# Fitting a nanobody around a loop phenylalanine

A phenylalanine sits on a loop of the target, the co-chaperone DjlA N-terminal domain-containing protein from Alphaproteobacteria, and side chains from all three binding loops (CDRs) of a nanobody gather around it. Every structure here is computed, and every verdict on binding comes from a prediction about the interface, not a measurement.

Target sequence: MIVFDKLSLRQKTVLLALAKRMMIADSKVVIEEDALFGMLHAELGTNISTPTQDVFGEIDVSVFDDAHSQVVLILTLATMAFVDDNFHPNESSVLMKVTEQVNFSASDIAAVMDLAERQGRLIKDTESLFTRMSTR

Starting nanobody: QVQLVESGGGLVQAGGSLRLSCAASGSTFSRLAMGWYRQAPGKERELVAAILPSGRLIYYADSVKGRFTISRDNAKNTVYLQMNSLKPEDTAVYYCAANNFKTLSFYWGQGTQVTVSS

This is the structural model for those sequences.
């Protein structure tokens, strides 16, 4: 599981806003990422909110200014993208923009993306199991 | 790489109406969320209204609800702000803004002045 404890209040707020934008930009069918978003919100704190006006405005990703917060950002967004069948992470320009702004090597980015893919598959497989059991 | 050009601003009497237009070029307009900001003298720029690429509404500021309507025409690459029942406190420079949620790219127009006289 991704650990959010070291994020600042500002980093948590921006992370939640970015996650919400990815969901809104998809504009497609409801999928299990709602459960992941709910868990993300709960882990960040129920008092963290993203007012609707903050969903539209310019976001300053430079607030993620240390290696830990940058990994958390990329891993969280990439995991959500892998759960969402409407995105492919290598085609997500949000992830491309974020990865361009960190000083990670290509091999480090690949490692984070591989971990995100495995986490996304675990989440999808778990939801598939629950779905299968509830239709028995 | 997105260019935004506003038009339709001007001087209008209180209670009057104006329609702002913002023409977009350079990128695929149908993928952009669009919004209108305004900035009155001595105040911070504030979001007035915003609309998704689909035409679904995101936001209206409380001060403009029921009076302003945002809309878009994807065939003309244009977003509109219909401003009715204008008040002197609506006087501001109005800026068109575009946001590609997938690229984090955010674009500003140059602004158009709206002045509402009493």

Residues are numbered sequentially along each chain, not by an antibody scheme. The phenylalanine is target F56, and the binder meets it with A33, Y37, L47, A50, A97, N99, F101 and F106. The binder's CDR2 also touches target I24, T52 and Q53, while CDR3 reaches helical target residues including R21, A25, V94 and K97.

Each round makes substitutions in the reference, the best design so far, and is judged against it.

## Where CDR2 and CDR3 meet the target

Round 1. What does I58→S + K102→V do to the starting design?

Result: It ranks far lower and is dropped. In the reference, binder I58 grazes target T52 and F56, while K102 lies against target A25 and shares a backbone hydrogen bond with V94. The variant has no reliable modelled placement, so neither substitution can be singled out.

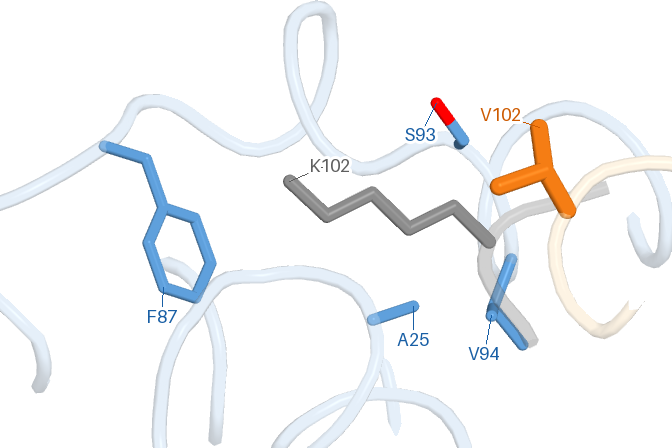
K102→V beside target A25, F87, S93 and V94, with the old side chain gray, the new one orange and target residues blue. The close-ups each come from a single predicted structure, whose polar contacts are dashed; the description keeps to bonds found in a majority of the models.

Round 2. How does Y59→L + S105→L fare?

Result: The pair ranks lower, and the reference stays. Binder Y59 rests on target T52 and Q53 and hydrogen-bonds to the latter, whereas binder S105 has no lasting contact. Leucine may replace the flat ring poorly, but the variant's position is too uncertain to tell.

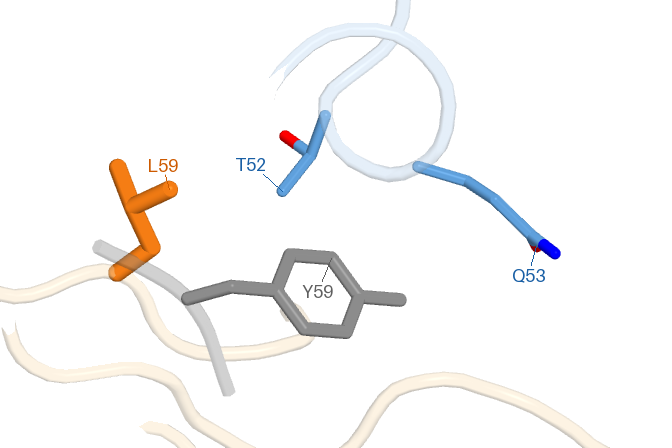
Y59→L with target T52 and Q53.

Round 3. What follows from I58→L + N99→T?

Result: This design ranks higher and becomes the reference. Binder L58 settles against target T52 and F56, which isoleucine only grazes. Binder T99 still touches target F56, but trades asparagine's hydrogen bond to that residue's backbone for one to target R21. Either leucine's different branching or threonine's hydroxyl could account for the gain.

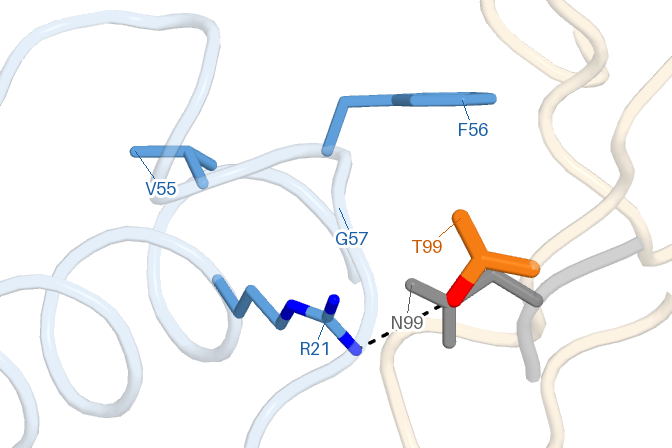
N99→T with target R21, V55, F56 and G57.

## The cradle around target F56

Round 4. What happens with G35→R in CDR1?

Result: The variant ranks far worse and is set aside. Binder G35 lies just within reach of target F56, and with arginine there the complex cannot be modelled with confidence. A long, charged side chain probably crowds the space that glycine leaves for the ring.

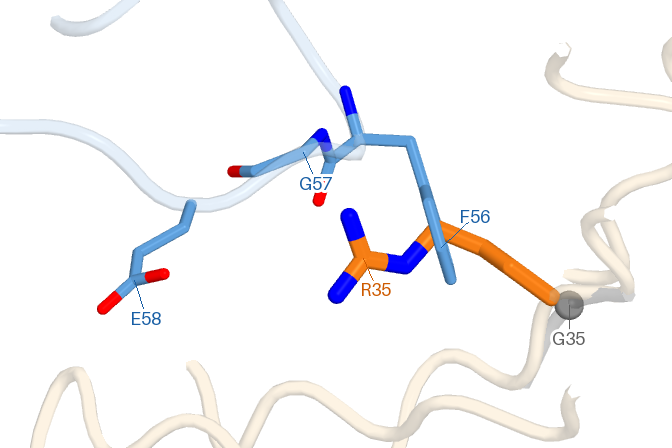
G35→R, overlaid on the earlier design's pose, with target F56, G57 and E58.

Round 5. How does A50→F + L58→F in CDR2 compare?

Result: It ranks worse, so neither substitution is kept. Binder F50 retains alanine's contact with target F56 and adds T52, but binder F58 loses leucine's hold on both. Two new rings may be too bulky for this patch, although their effects cannot be separated.

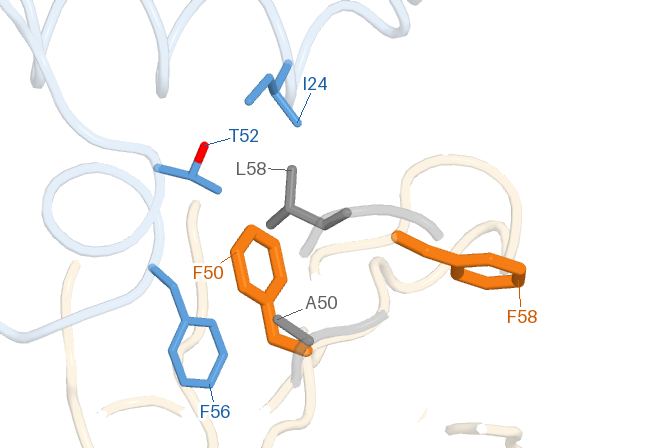
A50→F + L58→F with target I24, T52 and F56.

## CDR3 and CDR2 against the target helices

Round 6. Where does Y59→F + L104→S land?

Result: It ranks better, and both substitutions carry forward. Without its hydroxyl, binder F59 keeps target T52 but lets go of Q53. Binder L104 lies against target L18, V94 and K97; serine keeps K97, touches S93, and hydrogen-bonds to it through both side chain and backbone, as well as to the backbone of V94.

Elsewhere, binder L47 gains target T52, binder F101 gains target V55, and binder L52 loses target I24. Binder T99 shifts its hydrogen bond from target R21 to the F56 backbone. A small polar residue plausibly lets CDR3 nestle against the helix, but neither substitution is tested alone.

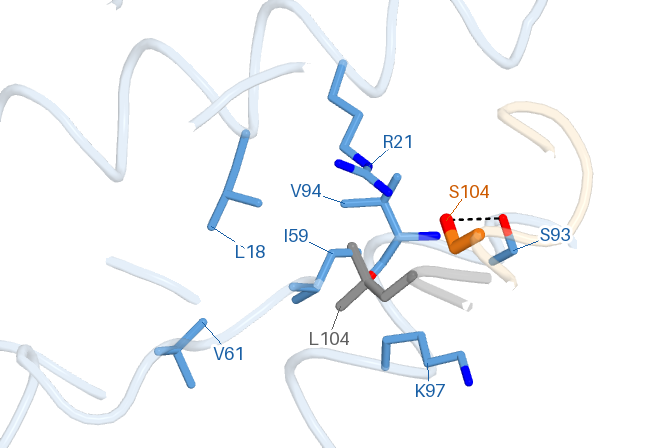
L104→S with target L18, R21, I59, V61, S93, V94 and K97.

Round 7. What is the effect of F59→Y + F101→L?

Result: The design ranks far lower and is discarded. Binder Y59 regains target Q53 alongside T52. Binder F101, however, spans target R21, I24, V55 and F56, while leucine only brushes A25 and S93. Binder L47 also loses target T52, and binder T99 its hydrogen bond to the target F56 backbone.

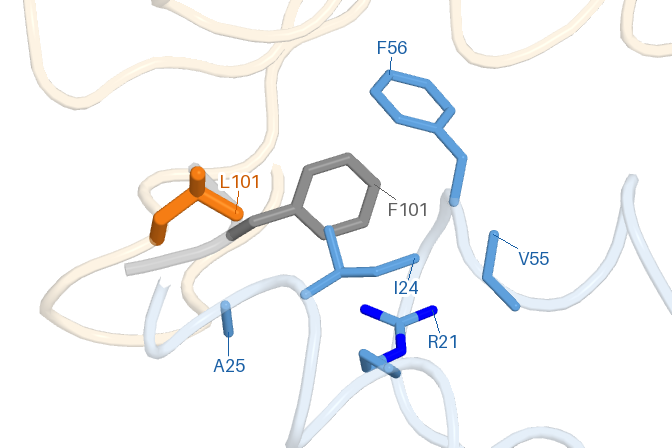
F101→L with target R21, I24, A25, V55 and F56.

Round 8. What does F101→S do on its own?

Result: Serine ranks far worse, leaving the reference in place. No dependable arrangement of the complex emerges. A small hydroxyl side chain presumably cannot cover the largely nonpolar target surface beneath the phenyl ring.

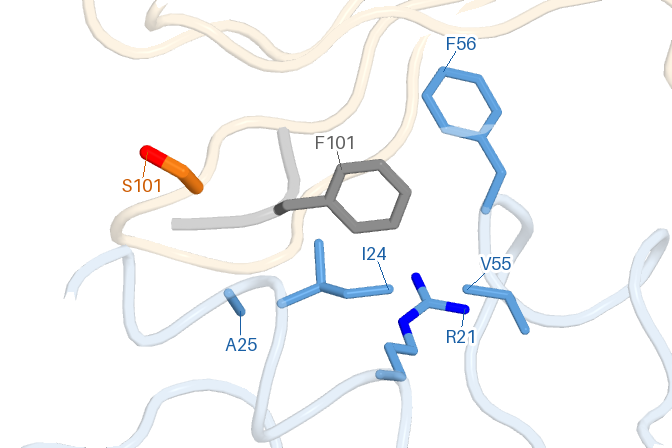
F101→S with target R21, I24, A25, V55 and F56.

Round 9. How does the design respond to T103→S?

Result: It ranks about the same, and the reference keeps threonine. Both side chains only skim target S93 and K97, so the missing methyl group seems to contribute little.

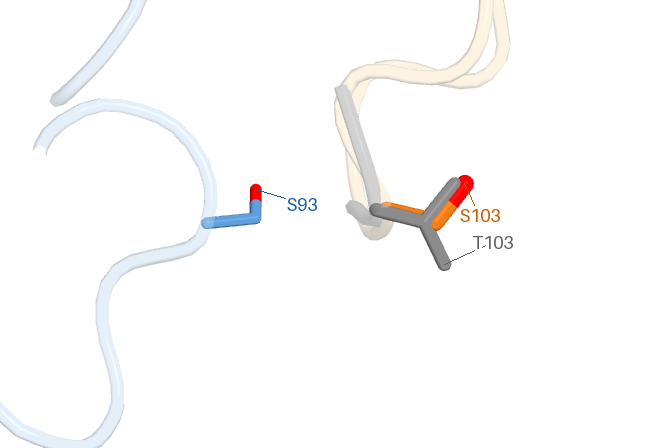
T103→S with target S93.

Round 10. What comes of A97→G + F101→I?

Result: This pair ranks far lower and is not kept. Binder G97 retains only a trace of alanine's contact with target F56, and binder I101 gives up the ring's contacts for a light touch on target A25. Binder L47 loses target T52, while binder T99 and S104 lose their hydrogen bonds to the backbones of target F56 and V94. Both substitutions remove packing, so both may contribute.

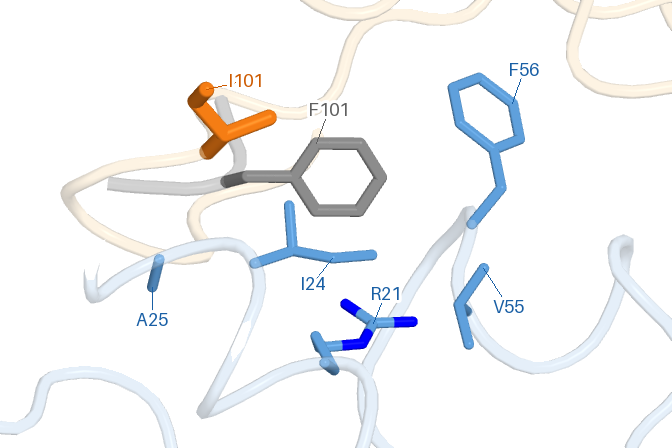
F101→I with target R21, I24, A25, V55 and F56.

Round 11. How does F101→W compare?

Result: Tryptophan ranks lower, and phenylalanine stays. Despite its size, binder W101 makes only glancing contact with target I24, V55 and S93. Binder L47 slips off target T52, binder T99 stops packing against target F56, and binder S104 loses its backbone hydrogen bond to target S93. Being aromatic is apparently not enough, as the larger ring seems to fit less well.

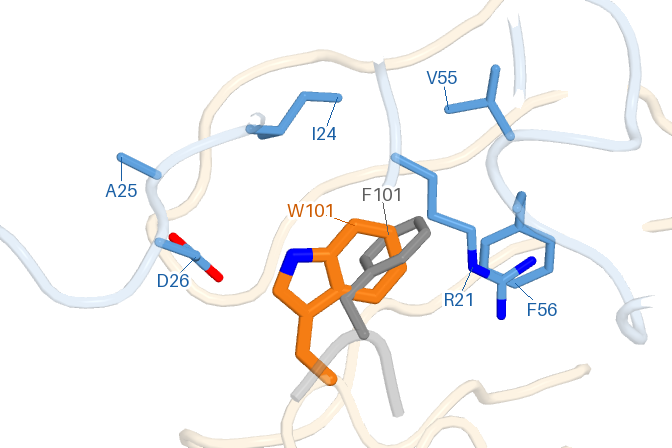
F101→W with target R21, I24, A25, D26, V55 and F56.

Round 12. Where does F101→L land by itself?

Result: It ranks far worse and is dropped. Leucine merely grazes target I24, A25 and S93, and binder L47 and T99 suffer the same losses as in round 7. This substitution is therefore enough to cause a large fall without F59→Y. The patch seems to need a ring's broad face as well as hydrophobicity.

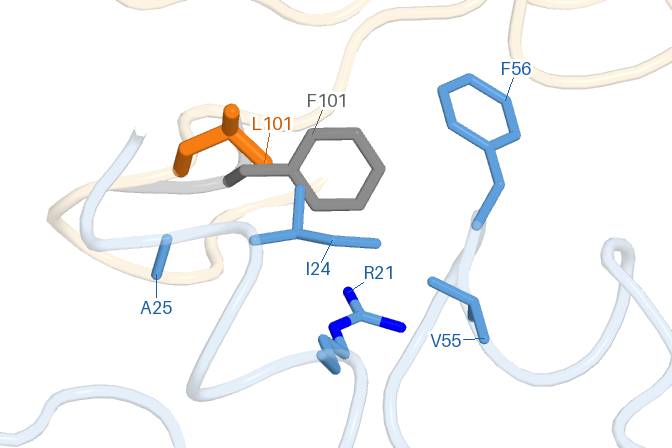
F101→L with target R21, I24, A25, V55 and F56.

## Around target R21, F56 and S93

Round 13. What does T99→D change?

Result: The design ranks higher and takes over as the reference. Binder T99 hydrogen-bonds to the backbone of target F56. Aspartate stays against F56, bonds to the G57 backbone instead, and forms a salt bridge with target R21. Pairing a short acid with that positive charge is the likely benefit.

The surroundings adjust too. Binder L58 exchanges target F56 for V55 and a backbone hydrogen bond to T52, and binder F59 gains target Q53. Binder L47 leaves target T52, and binder F101 leaves target F56.

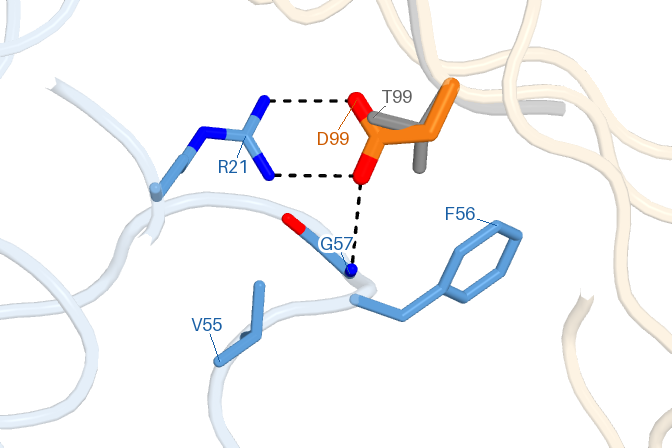
T99→D with target R21, V55, F56 and G57.

Round 14. How does T103→D + S104→N fare?

Result: It ranks far lower, so the reference holds. Binder D103 remains peripheral, like threonine. Binder N104 hydrogen-bonds to target R21 but gives up serine's bonds to S93 and its packing against S93 and K97. Hydrogen bonds from binder F101 to target S93 and from binder K102 to target A25 also vanish, and binder L58 moves from target V55 to F56. Loosening CDR3 from the helices probably explains the fall, though either substitution could be responsible.

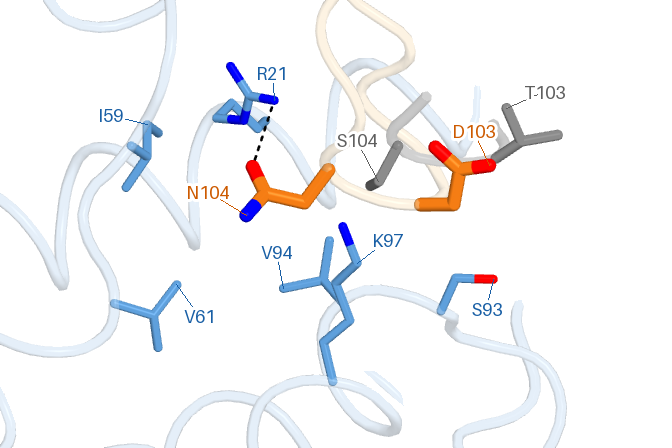
T103→D + S104→N with target R21, I59, V61, S93, V94 and K97.

Round 15. What happens with T103→N + S104→Y?

Result: The variant ranks far worse and is set aside. Binder N103 gains a backbone hydrogen bond to target S93, binder Y104 spreads over target R21, I59, S93, V94 and K97, and binder L58 regains target F56. Yet serine's hydrogen bonds are gone, as are those from binder L58 to target T52 and binder K102 to target A25. Wider contact apparently fails to make up for these polar links.

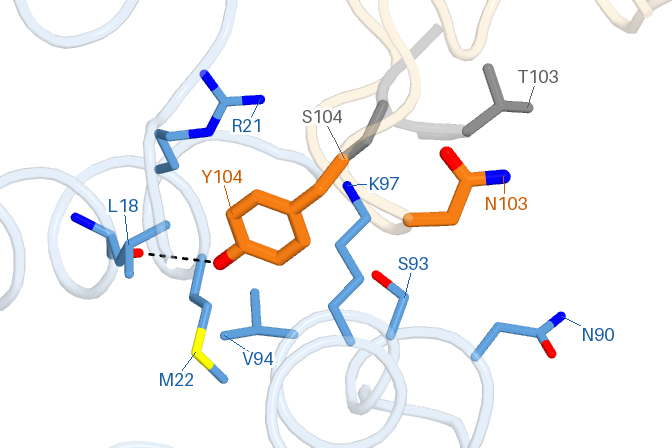
T103→N + S104→Y with target L18, R21, M22, N90, S93, V94 and K97.

Round 16. What is the effect of A33→Y in CDR1?

Result: Tyrosine ranks worse, and alanine remains. Binder Y33 keeps target F56 and adds I24, but binder L58 loses target V55 and its hydrogen bond to T52, and binder K102 loses its bond to the target A25 backbone. The added bulk may nudge the neighbouring loops out of place.

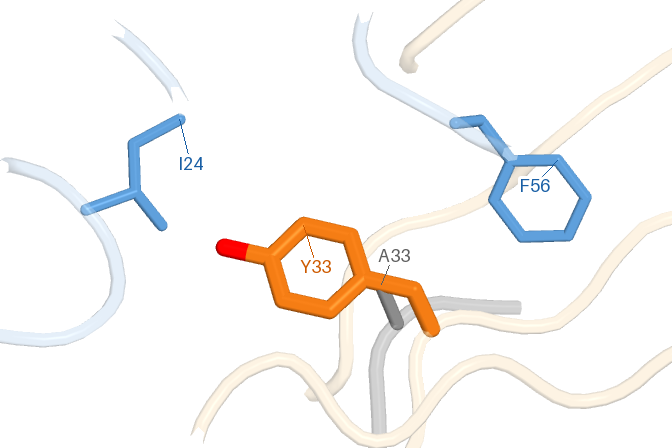
A33→Y with target I24 and F56.

Round 17. Where does R56→K + D99→E land?

Result: It ranks lower and is not carried forward. Binder position 56 has no lasting target contact with either side chain. Binder E99 preserves aspartate's interactions with target R21, F56 and G57, although binder F101 no longer touches R21. The longer acid may shift that arginine, but the contacts explain little here, and R56→K cannot be excluded.

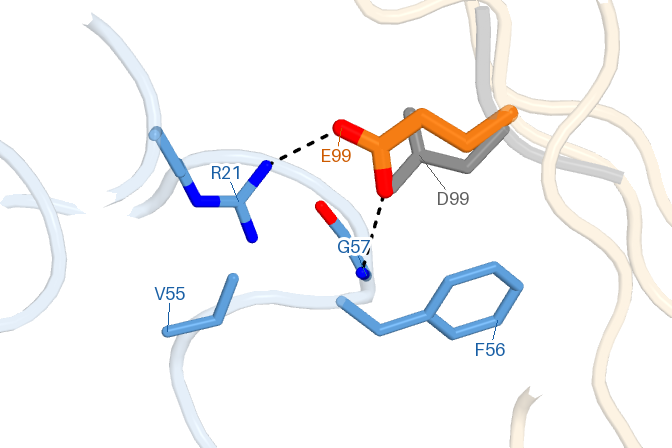
D99→E with target R21, V55, F56 and G57.

Round 18. What follows from D99→P?

Result: Proline ranks far lower, and the reference is unchanged. The variant cannot be placed reliably on the target. Proline has no carboxylate to pair with target R21 and restricts the backbone, so it may also distort CDR3.

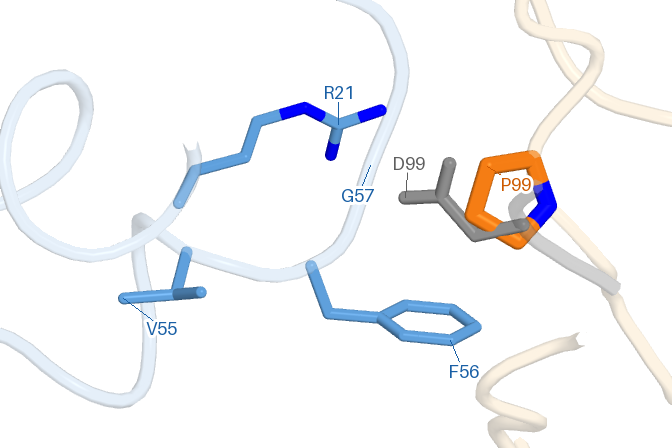
D99→P, overlaid on the earlier design's pose, with target R21, V55, F56 and G57.

## The whole interface

The best design overall comes from round 13 and carries I58→L + Y59→F + N99→D + L104→S. It ranks far higher than the starting nanobody, and its interface is predicted with confidence.

Final nanobody: QVQLVESGGGLVQAGGSLRLSCAASGSTFSRLAMGWYRQAPGKERELVAAILPSGRLLFYADSVKGRFTISRDNAKNTVYLQMNSLKPEDTAVYYCAADNFKTSSFYWGQGTQVTVSS

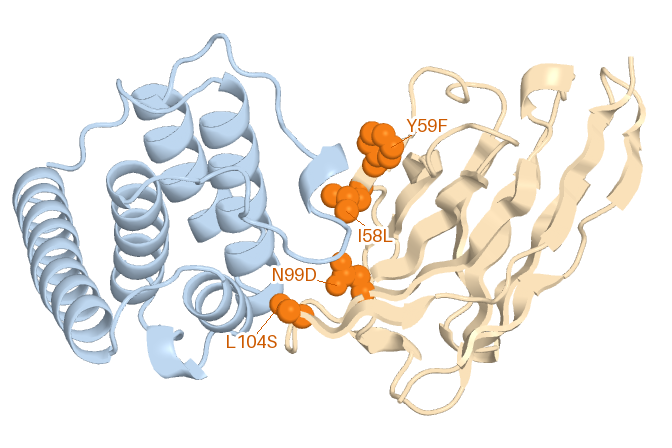
The whole final complex, with the target pale blue, the binder pale orange and side chains that differ from the start as orange spheres.

The predictions favor a roomy cradle for target F56, with small binder residues at A33, G35, A50 and A97 and larger walls at Y37, L47 and F106. In CDR2 they favor L58 and F59 against target T52 and its neighbours, although each arrives alongside another substitution.

In CDR3, the clearest preferences are aspartate at 99, facing target R21, and phenylalanine at 101, covering target R21, I24, A25 and V55. A small serine at binder position 104, hydrogen-bonded to target S93, is favored too, though only paired substitutions support it. Binder position 103 accepts threonine or serine.

For predicted binding, the things to avoid are extra bulk in the cradle, proline at 99, and smaller or larger replacements for F101. Changes at 103 and 104 that sacrifice serine's hydrogen bonds are also disfavored, even when they touch more of the target.